# Nanobody design against a DUF4124 domain-containing protein

The target was a DUF4124 domain-containing protein from an unclassified Sphingobacterium.

Target sequence: MMVLALVIGVATMSFKMASSSQVFHYTDTADPGNFANPANWEPGGVTGGCTPGETYPCEITVEDQQDLITQLDGKDNEDVLIMADNTRD

Starting nanobody, numbered sequentially along the chain: QVQLVESGGGSVQAGGSLRLSCAASGNIRNIKALGWFRQGPGKEREGVASIHRVLGDTYYTDSVKGRFTISQDNAKNTIYLQMNSLKPEDTAMYFCAGLRLGRNGYLDPDEYDYWGRGTQVTVSS

Modelled complex:
């Protein structure tokens, strides 16, 4: 039971890898300071990578833009900082 | 300024169960995941299980899959480790640890910055 649920419930973890993923990066432009607003996120990673910092989210990996919208819905700024792959100043 | 306090350790016979708790307090806003690590006699510290504080994603080392379950109660800033079907090789000091923003090594002890003092688990045959 637990082994199958963890491996299979780890299949829900595996399903965040299911066949496609996209990176979005945070711009703080369209709606400054609102990390959960999808309008603040652009497709693609940051060229050259994110500089270290903990002030802003930098990149997030999701399945597609609709998944981005769904995952950000209802989140506050601290949640989004935690959800992001990495953060920046 | 972060404090992690483990509890629930003890001695049990093989096949038994224990439930560990770890309460996090202080400025925990920069912690993205909490996890359990263990160090057995003469061994290096190893990742056991961890959980993402927002997404709830869980990670387990292979040797505990099917036997251990990590869970969290975000209202109490507490994680738990339910340990079933315990074996003598599970004997170790168990540590709670916190992973900072920007890190992604969920079972890598070298990536964790915050550590509790540990709780001893002893499984006798």
């Amino acid at each position: 039971m637990m082994v199958l649920a963890l491996v299979i419930g780890v299949a829900t973890m595996s399903f965040k890898m299911a066949s496609s993923s996209q990176v979005f990066h945070y711009t703080d432009t369209a709606d400054p300071g609102n990390f959960a607003n999808p309008a603040n996120w652009e497709p693609g990673g940051v060229t050259g990578g994110c500089t270290p910092g903990e002030t802003y989210p930098c990149e997030i990996t999701v399945e597609d833009q609709q998944d981005l919208i769904t995952q950000l819905d209802g989140k506050d700024n601290e949640d989004v900082l935690i959800m992001a792959d990495n953060t920046r100043d | 300024q972060v404090q992690l306090v483990e509890s629930g350790g003890g001695s049990v016979q093989a096949g038994g169960s224990l439930r560990l708790s770890c309460a996090a307090s202080g400025n925990i806003r920069n912690i993205k995941a909490l996890g359990w690590f263990r160090q057995g006699p003469g061994k290096e510290r190893e990742g056991v299980a961890s959980i993402h504080r927002v997404l709830g994603d869980t990670y387990y080392t292979d040797s505990v899959k099917g036997r251990f379950t990590i869970s969290q109660d975000n209202a109490k800033n507490t994680i738990y480790l339910q340990m079933n079907s315990l074996k003598p090789e599970d004997t170790a000091m168990y540590f709670c640890a916190g992973l900072r923003l920007g890190r992604n090594g969920y079972l890598d002890p070298d990536e964790y910055d915050y550590w509790g003092r540990g709780t001893q688990v002893t499984v006798s045959s």

All structures here were predicted, and every outcome was computed from them rather than measured.

1. Leu101 to Phe, in the nanobody's CDR3, came out behind the starting design in the prediction. The leucine had rested against Glu54, Leu81, Ile82 and Thr87 of the target, whereas the mutant could not be placed with confidence. A rigid aromatic ring probably fitted this partly hydrophobic patch less well. The starting design remained the template, the best design so far.

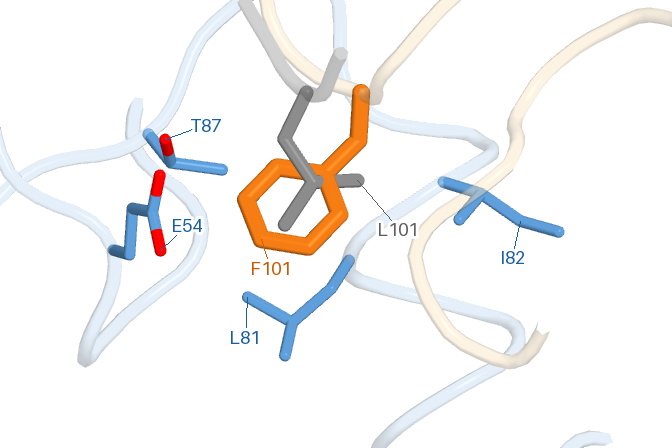
Leu101 to Phe beside target Glu54, Leu81, Ile82 and Thr87, with the old side chain gray, the new one orange and the target's residues blue. Dashes in these pictures mark polar contacts in a single prediction; the text counts only contacts that most of the models share.

2. Asn30 to Ser, in CDR1, was predicted to be harmless but no improvement. The asparagine had hydrogen-bonded to target Glu54, which the shorter serine only grazed. Binder Lys32 meanwhile gained a hydrogen bond to the backbone of target Asp85, perhaps offsetting the loss. The template was unchanged.

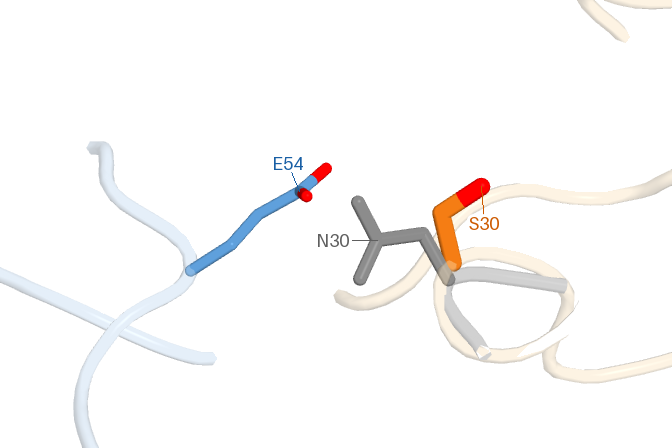
Asn30 to Ser, with target Glu54.

3. With Leu55 to Arg, in CDR2, the modelled interface improved. The leucine had leaned on target Met83, while the arginine instead hydrogen-bonded to the backbone of Thr61, in a target strand. Its length and hydrogen-bond donors apparently let it use a polar site unavailable to leucine. This mutant became the template.

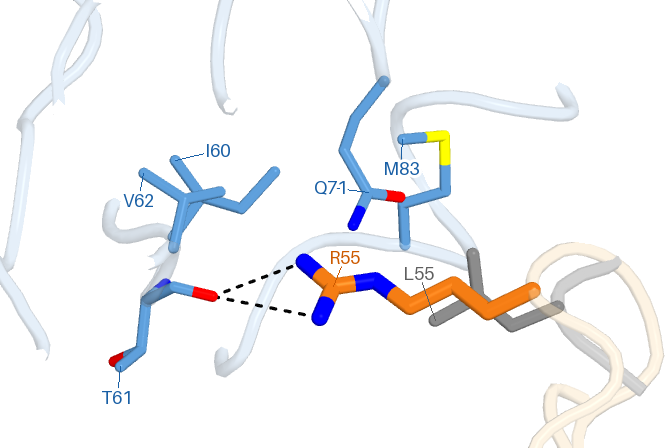
Leu55 to Arg, with target Thr61, Gln71 and Met83 among the residues drawn.

4. Arg29 to Pro in CDR1, Arg53 to Phe in CDR2 and Leu101 to Phe together came out far behind in the prediction. In the template, Arg29 lay against target Glu78, Arg53 brushed Ile82, and Leu101 met Glu54, Leu81 and Ile82. The mutant had no reliable placement and was dropped. Phe101 had already been unfavorable alone, and removing positive charges near an acidic surface may have added to the damage.

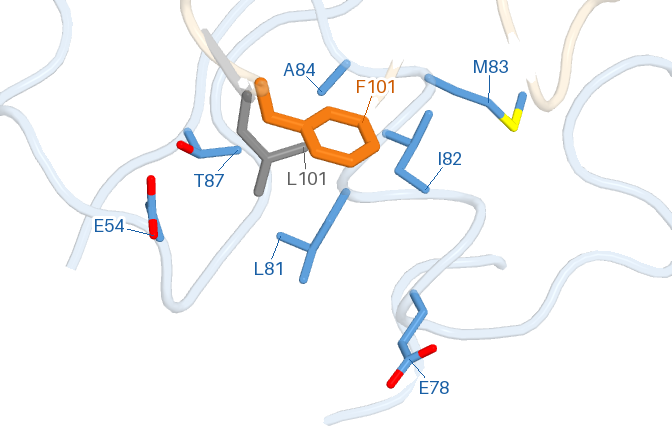
Leu101 to Phe, laid onto the template's pose, with target Glu54, Leu81 and Ile82 among the residues drawn.

5. His52 to Asn, Val54 to Ile and Arg55 to Tyr, all in CDR2, were jointly predicted to be very harmful. His52 had hydrogen-bonded to the backbone of target Ile82 and touched Ile82 and Met83. Val54 had nestled among target Lys75, Asp79, Ile82 and Met83, and Arg55 had reached Thr61. The mutant's position was too uncertain to show which contact failed, and the template stayed.

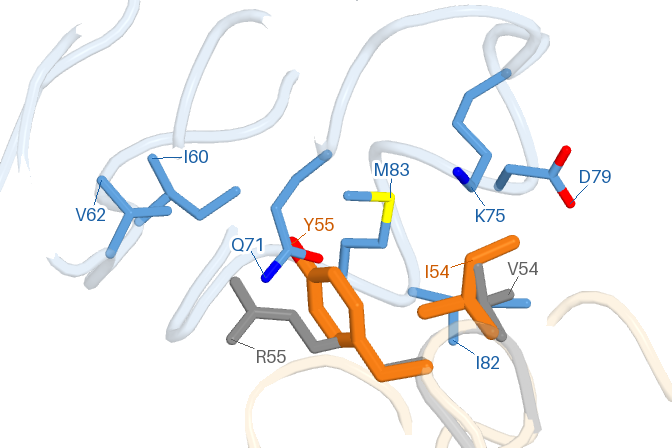
Val54 to Ile and Arg55 to Tyr, laid onto the template's pose, near target Gln71, Lys75, Asp79, Ile82 and Met83.

6. The modelled interface deteriorated with Asn30 to Leu, Leu101 to Arg and, also in CDR3, Asn104 to Arg. Arg101 formed a salt bridge with target Glu54 and still lay against Leu81 and Ile82. However, Leu30 could not keep the hydrogen bond to Glu54, and Arg104 merely rested on target Asp85, whose backbone the asparagine had bonded. Binder Lys32 also lost a hydrogen bond to the backbone of target Ala84. The new salt bridge seemingly did not repay these losses, and none of the mutations was kept.

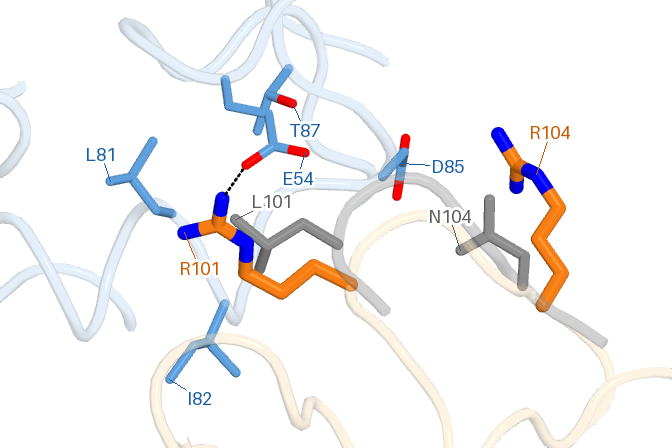
Leu101 to Arg and Asn104 to Arg, with target Glu54, Leu81, Ile82, Asp85 and Thr87.

7. Pro109 to Val, in CDR3, left the prediction essentially level. Neither residue made a lasting contact with the target, which probably explained the indifference. The template kept its proline.

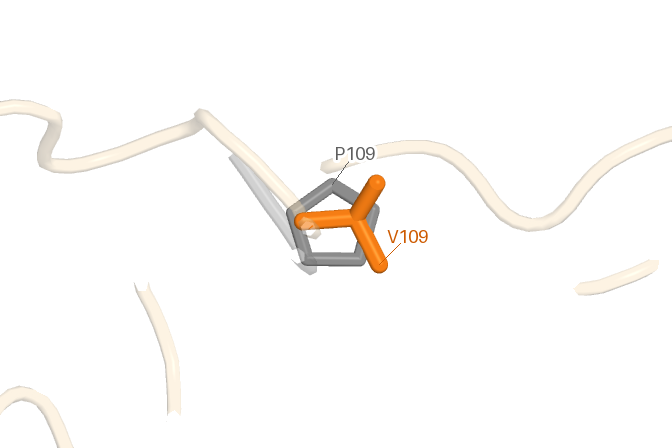
Pro109 to Val, with no target residue close enough to be drawn.

8. Asn30 to Ser, His52 to Asn and Asn104 to Thr together came out ahead in the prediction. Asn52 preserved the hydrogen bond to the backbone of target Ile82 but gave up the histidine's packing. Ser30 let go of target Glu54, and Thr104 only skimmed Asp85 and Asn86. Elsewhere, binder Arg55 settled against target Met83, while Lys32 lost its bond to Ala84. These contacts did not readily explain the gain, though a smaller residue at 52 may have left room for Arg55. All three mutations entered the template.

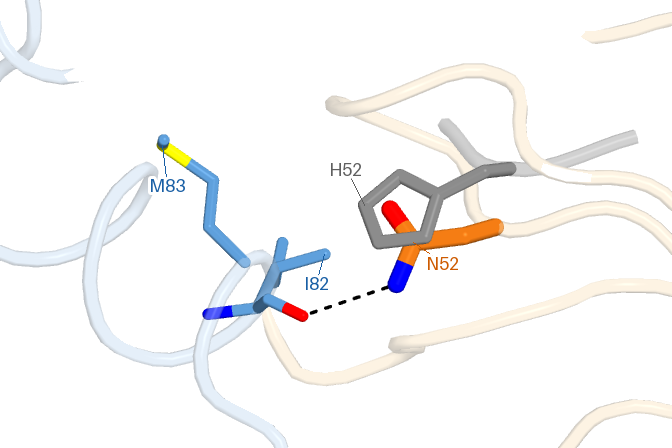
His52 to Asn, with target Ile82 and Met83.

9. Ile31 to Val in CDR1, Val54 to Leu and Arg103 to Met in CDR3 were predicted to be harmful as a set. Position 31 stayed at the fringe of target Ile82. Leu54 kept target Asp79, Ile82 and Met83 but lost Lys75, and Met103 lacked the arginine's faint contact with Asp85. Binder Arg29 gained salt bridges to target Asp76 and Asp79, and Arg55 bonded to the Met83 backbone, yet the mutant was not retained. A poorer fit at binder position 54 was one possible cause.

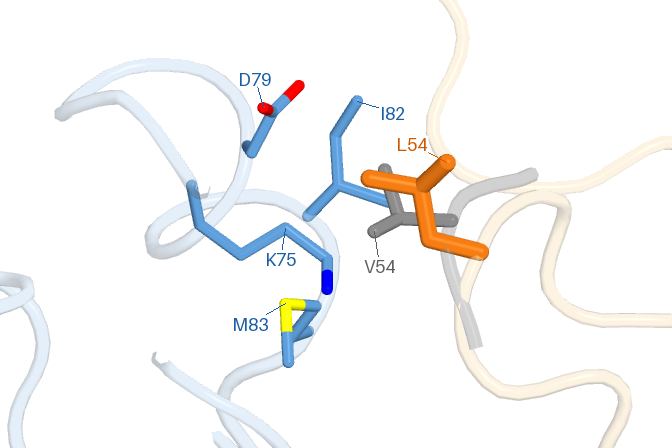
Val54 to Leu, with target Lys75, Asp79, Ile82 and Met83.

10. Pro109 to Val, repeated on the newer template, again made no appreciable difference to the prediction. Both side chains stayed clear of steady contact with the target, and the mutation was not carried forward.

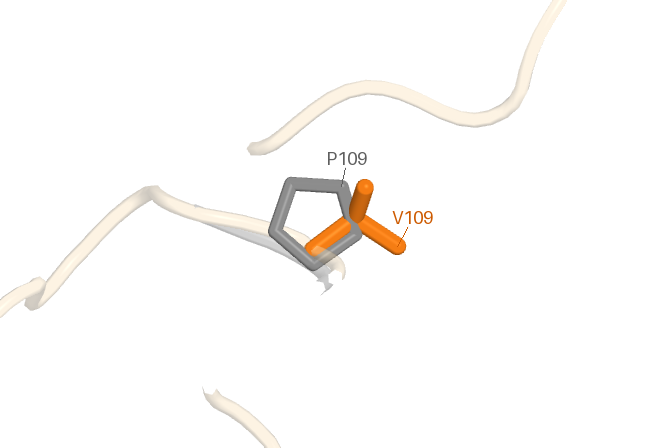
Pro109 to Val, with no target residue near enough to appear.

11. Under Asn52 to Arg, Arg53 to Tyr and Arg55 to Gln, the modelled interface deteriorated sharply. In the template, Asn52 bonded to the backbone of target Ile82, and Arg53 lightly touched that residue. Arg55 hydrogen-bonded to target Gln71 and the Thr61 backbone while lying along Met83. No dependable arrangement emerged for the mutant, which was discarded. Arginine may have crowded position 52, and glutamine may have been too short at 55.

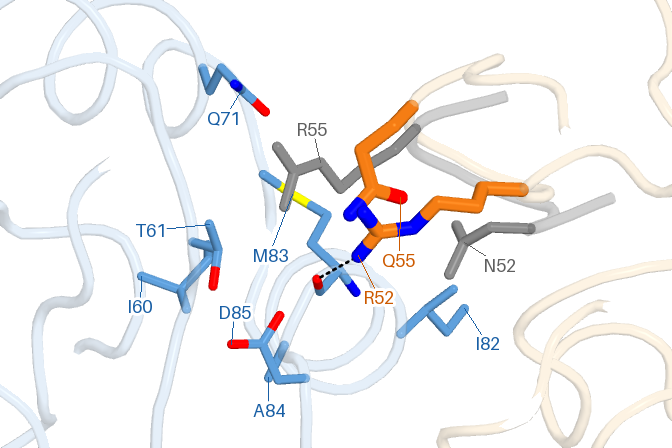
Arg55 to Gln and Asn52 to Arg, with target Thr61, Gln71, Ile82 and Met83 among the residues drawn.

12. The mutant combining Val54 to Phe, Arg100 to His in CDR3 and Thr104 to Gln fell far behind in the prediction. It could not be docked convincingly, so the template stood. Phenylalanine was plausibly too bulky for the valine's niche beside target Ile82 and Met83. Histidine, shorter and mostly uncharged, was a poor substitute in Arg100's salt bridge with target Glu54. Thr104 had had only slight contacts to lose.

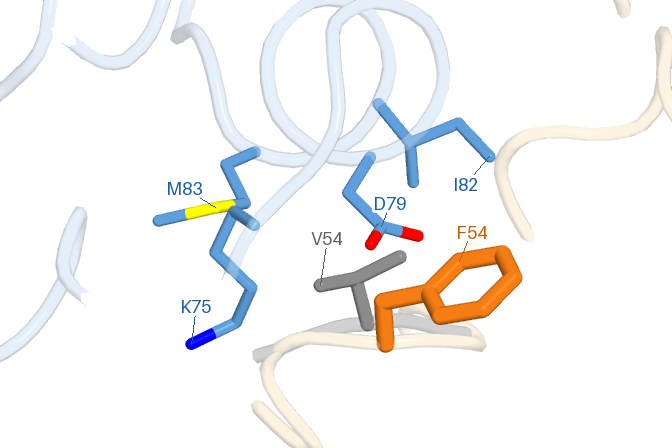
Val54 to Phe, laid onto the template's pose, with target Lys75, Asp79, Ile82 and Met83.

13. Arg55 to Leu, a return to the starting residue, was predicted to be very harmful. Leucine still touched target Met83 but could not form the hydrogen bonds to Thr61 and Gln71. As a lone mutation, it strongly suggested that the arginine's polar tip mattered beyond its packing. Arg55 stayed in the template.

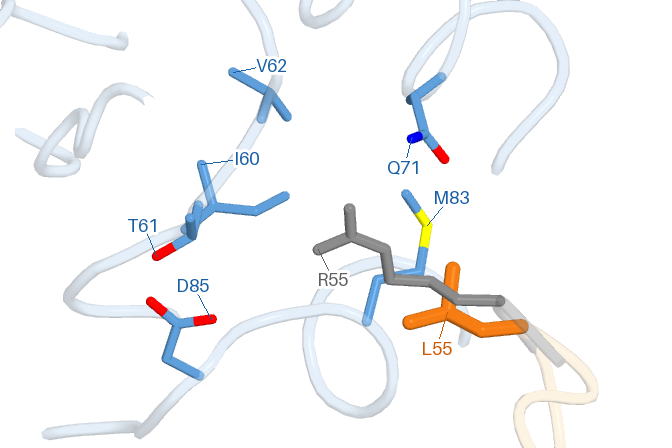
Arg55 to Leu, with target Thr61, Gln71 and Met83 among the residues drawn.

14. Ser30 to Asn with Asp113 to Ala, in CDR3, improved the modelled interface. The restored Asn30 came just within reach of target Glu54, and position 113 had no stable target contact before or after. Binder Lys32 regained its bond to the Ala84 backbone and Arg53 closed onto target Ile82, although Arg29 lost a salt bridge with Glu78. Removing a negative charge may have suited this acidic target, but neither mutation was tested alone on this template. Both were carried forward.

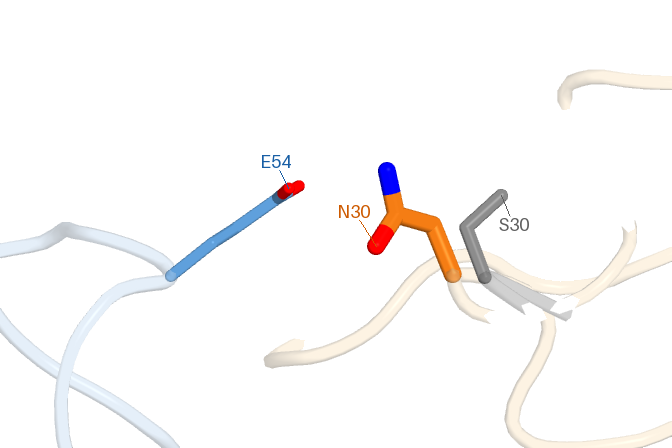
Ser30 to Asn, with target Glu54.

15. Arg53 to Lys, Val54 to Pro and Arg100 to Ser came out far behind in the prediction. The original residues had supplied, respectively, packing against target Ile82, the fit among Lys75, Asp79, Ile82 and Met83, and the salt bridge to Glu54. Serine could not replace that charge pair, and proline may have distorted CDR2. With no trustworthy model of the complex, the causes could not be separated. The template was kept.

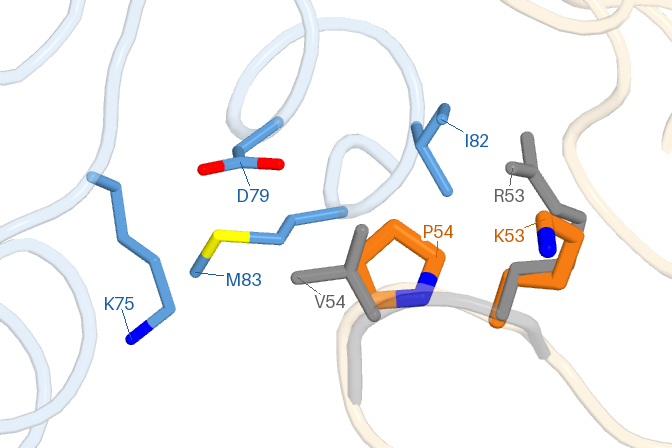
Val54 to Pro and Arg53 to Lys, laid onto the template's pose, with target Lys75, Asp79, Ile82 and Met83.

16. Ile31 to Leu, Val54 to His and Leu101 to Met made the modelled interface deteriorate severely. Ile31 had been marginal to target Ile82, whereas Val54 and Leu101 had both pressed against it. The mutant found no convincing position and was set aside. A larger, polar ring in the valine's place seemed the likeliest problem, although it was not isolated.

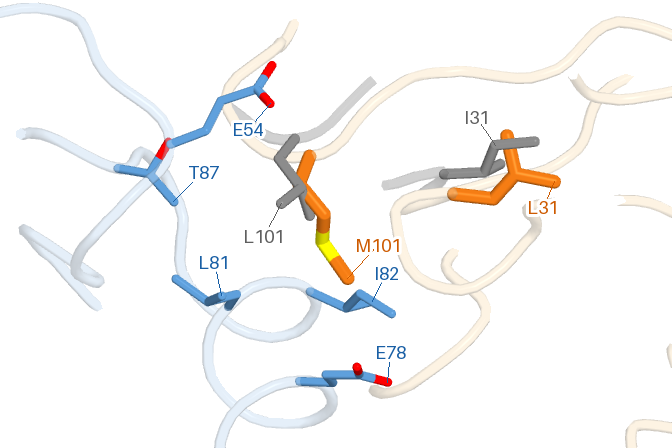
Leu101 to Met and Ile31 to Leu, laid onto the template's pose, with target Glu54, Glu78, Leu81, Ile82 and Thr87.

The best design overall was mutant 14, which differed from the start by His52 to Asn, Leu55 to Arg, Asn104 to Thr and Asp113 to Ala. It came out far ahead of the start in the prediction, with a moderately confident modelled interface.

Final sequence: QVQLVESGGGSVQAGGSLRLSCAASGNIRNIKALGWFRQGPGKEREGVASINRVRGDTYYTDSVKGRFTISQDNAKNTIYLQMNSLKPEDTAMYFCAGLRLGRTGYLDPDEYAYWGRGTQVTVSS

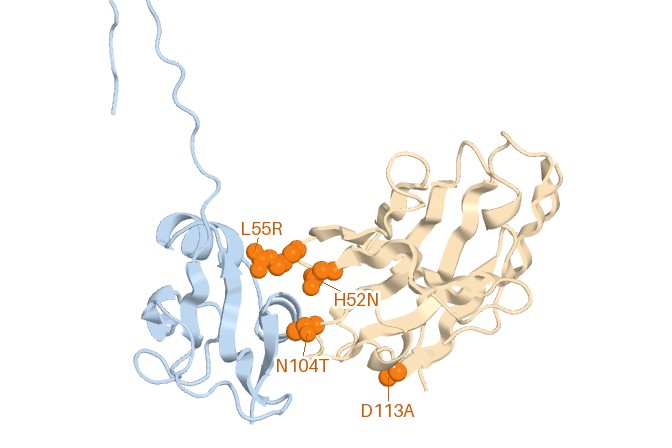
The whole final complex, with the target pale blue, the nanobody pale orange and the side chains that differ from the start as orange spheres.

The predictions favored a binder that covered the target's helical Leu81, Ile82 and Met83 with compact aliphatic side chains, namely Val54 and Leu101. Every mutant altering either one came out behind, although only Phe101 was tested alone. The clearest preference was for arginine at binder position 55, long enough to lie along target Met83 and hydrogen-bond to Thr61 and Gln71.

Around this core, the favored design offered hydrogen-bond donors to the target's backbone, with Asn52 at Ile82 and Lys32 at Ala84 and Asp85. It placed positive charge near acidic residues, with Arg100 bridging to target Glu54 and Arg29 beside Glu78, while Arg53 added packing on Ile82. Binder position 30 tolerated asparagine or serine, and 109 proline or valine. The predictions argued against an aromatic ring at 101 and leucine at 55 and, on the weaker evidence of combined mutations, against larger residues or proline at binder position 54 and the loss of Arg100.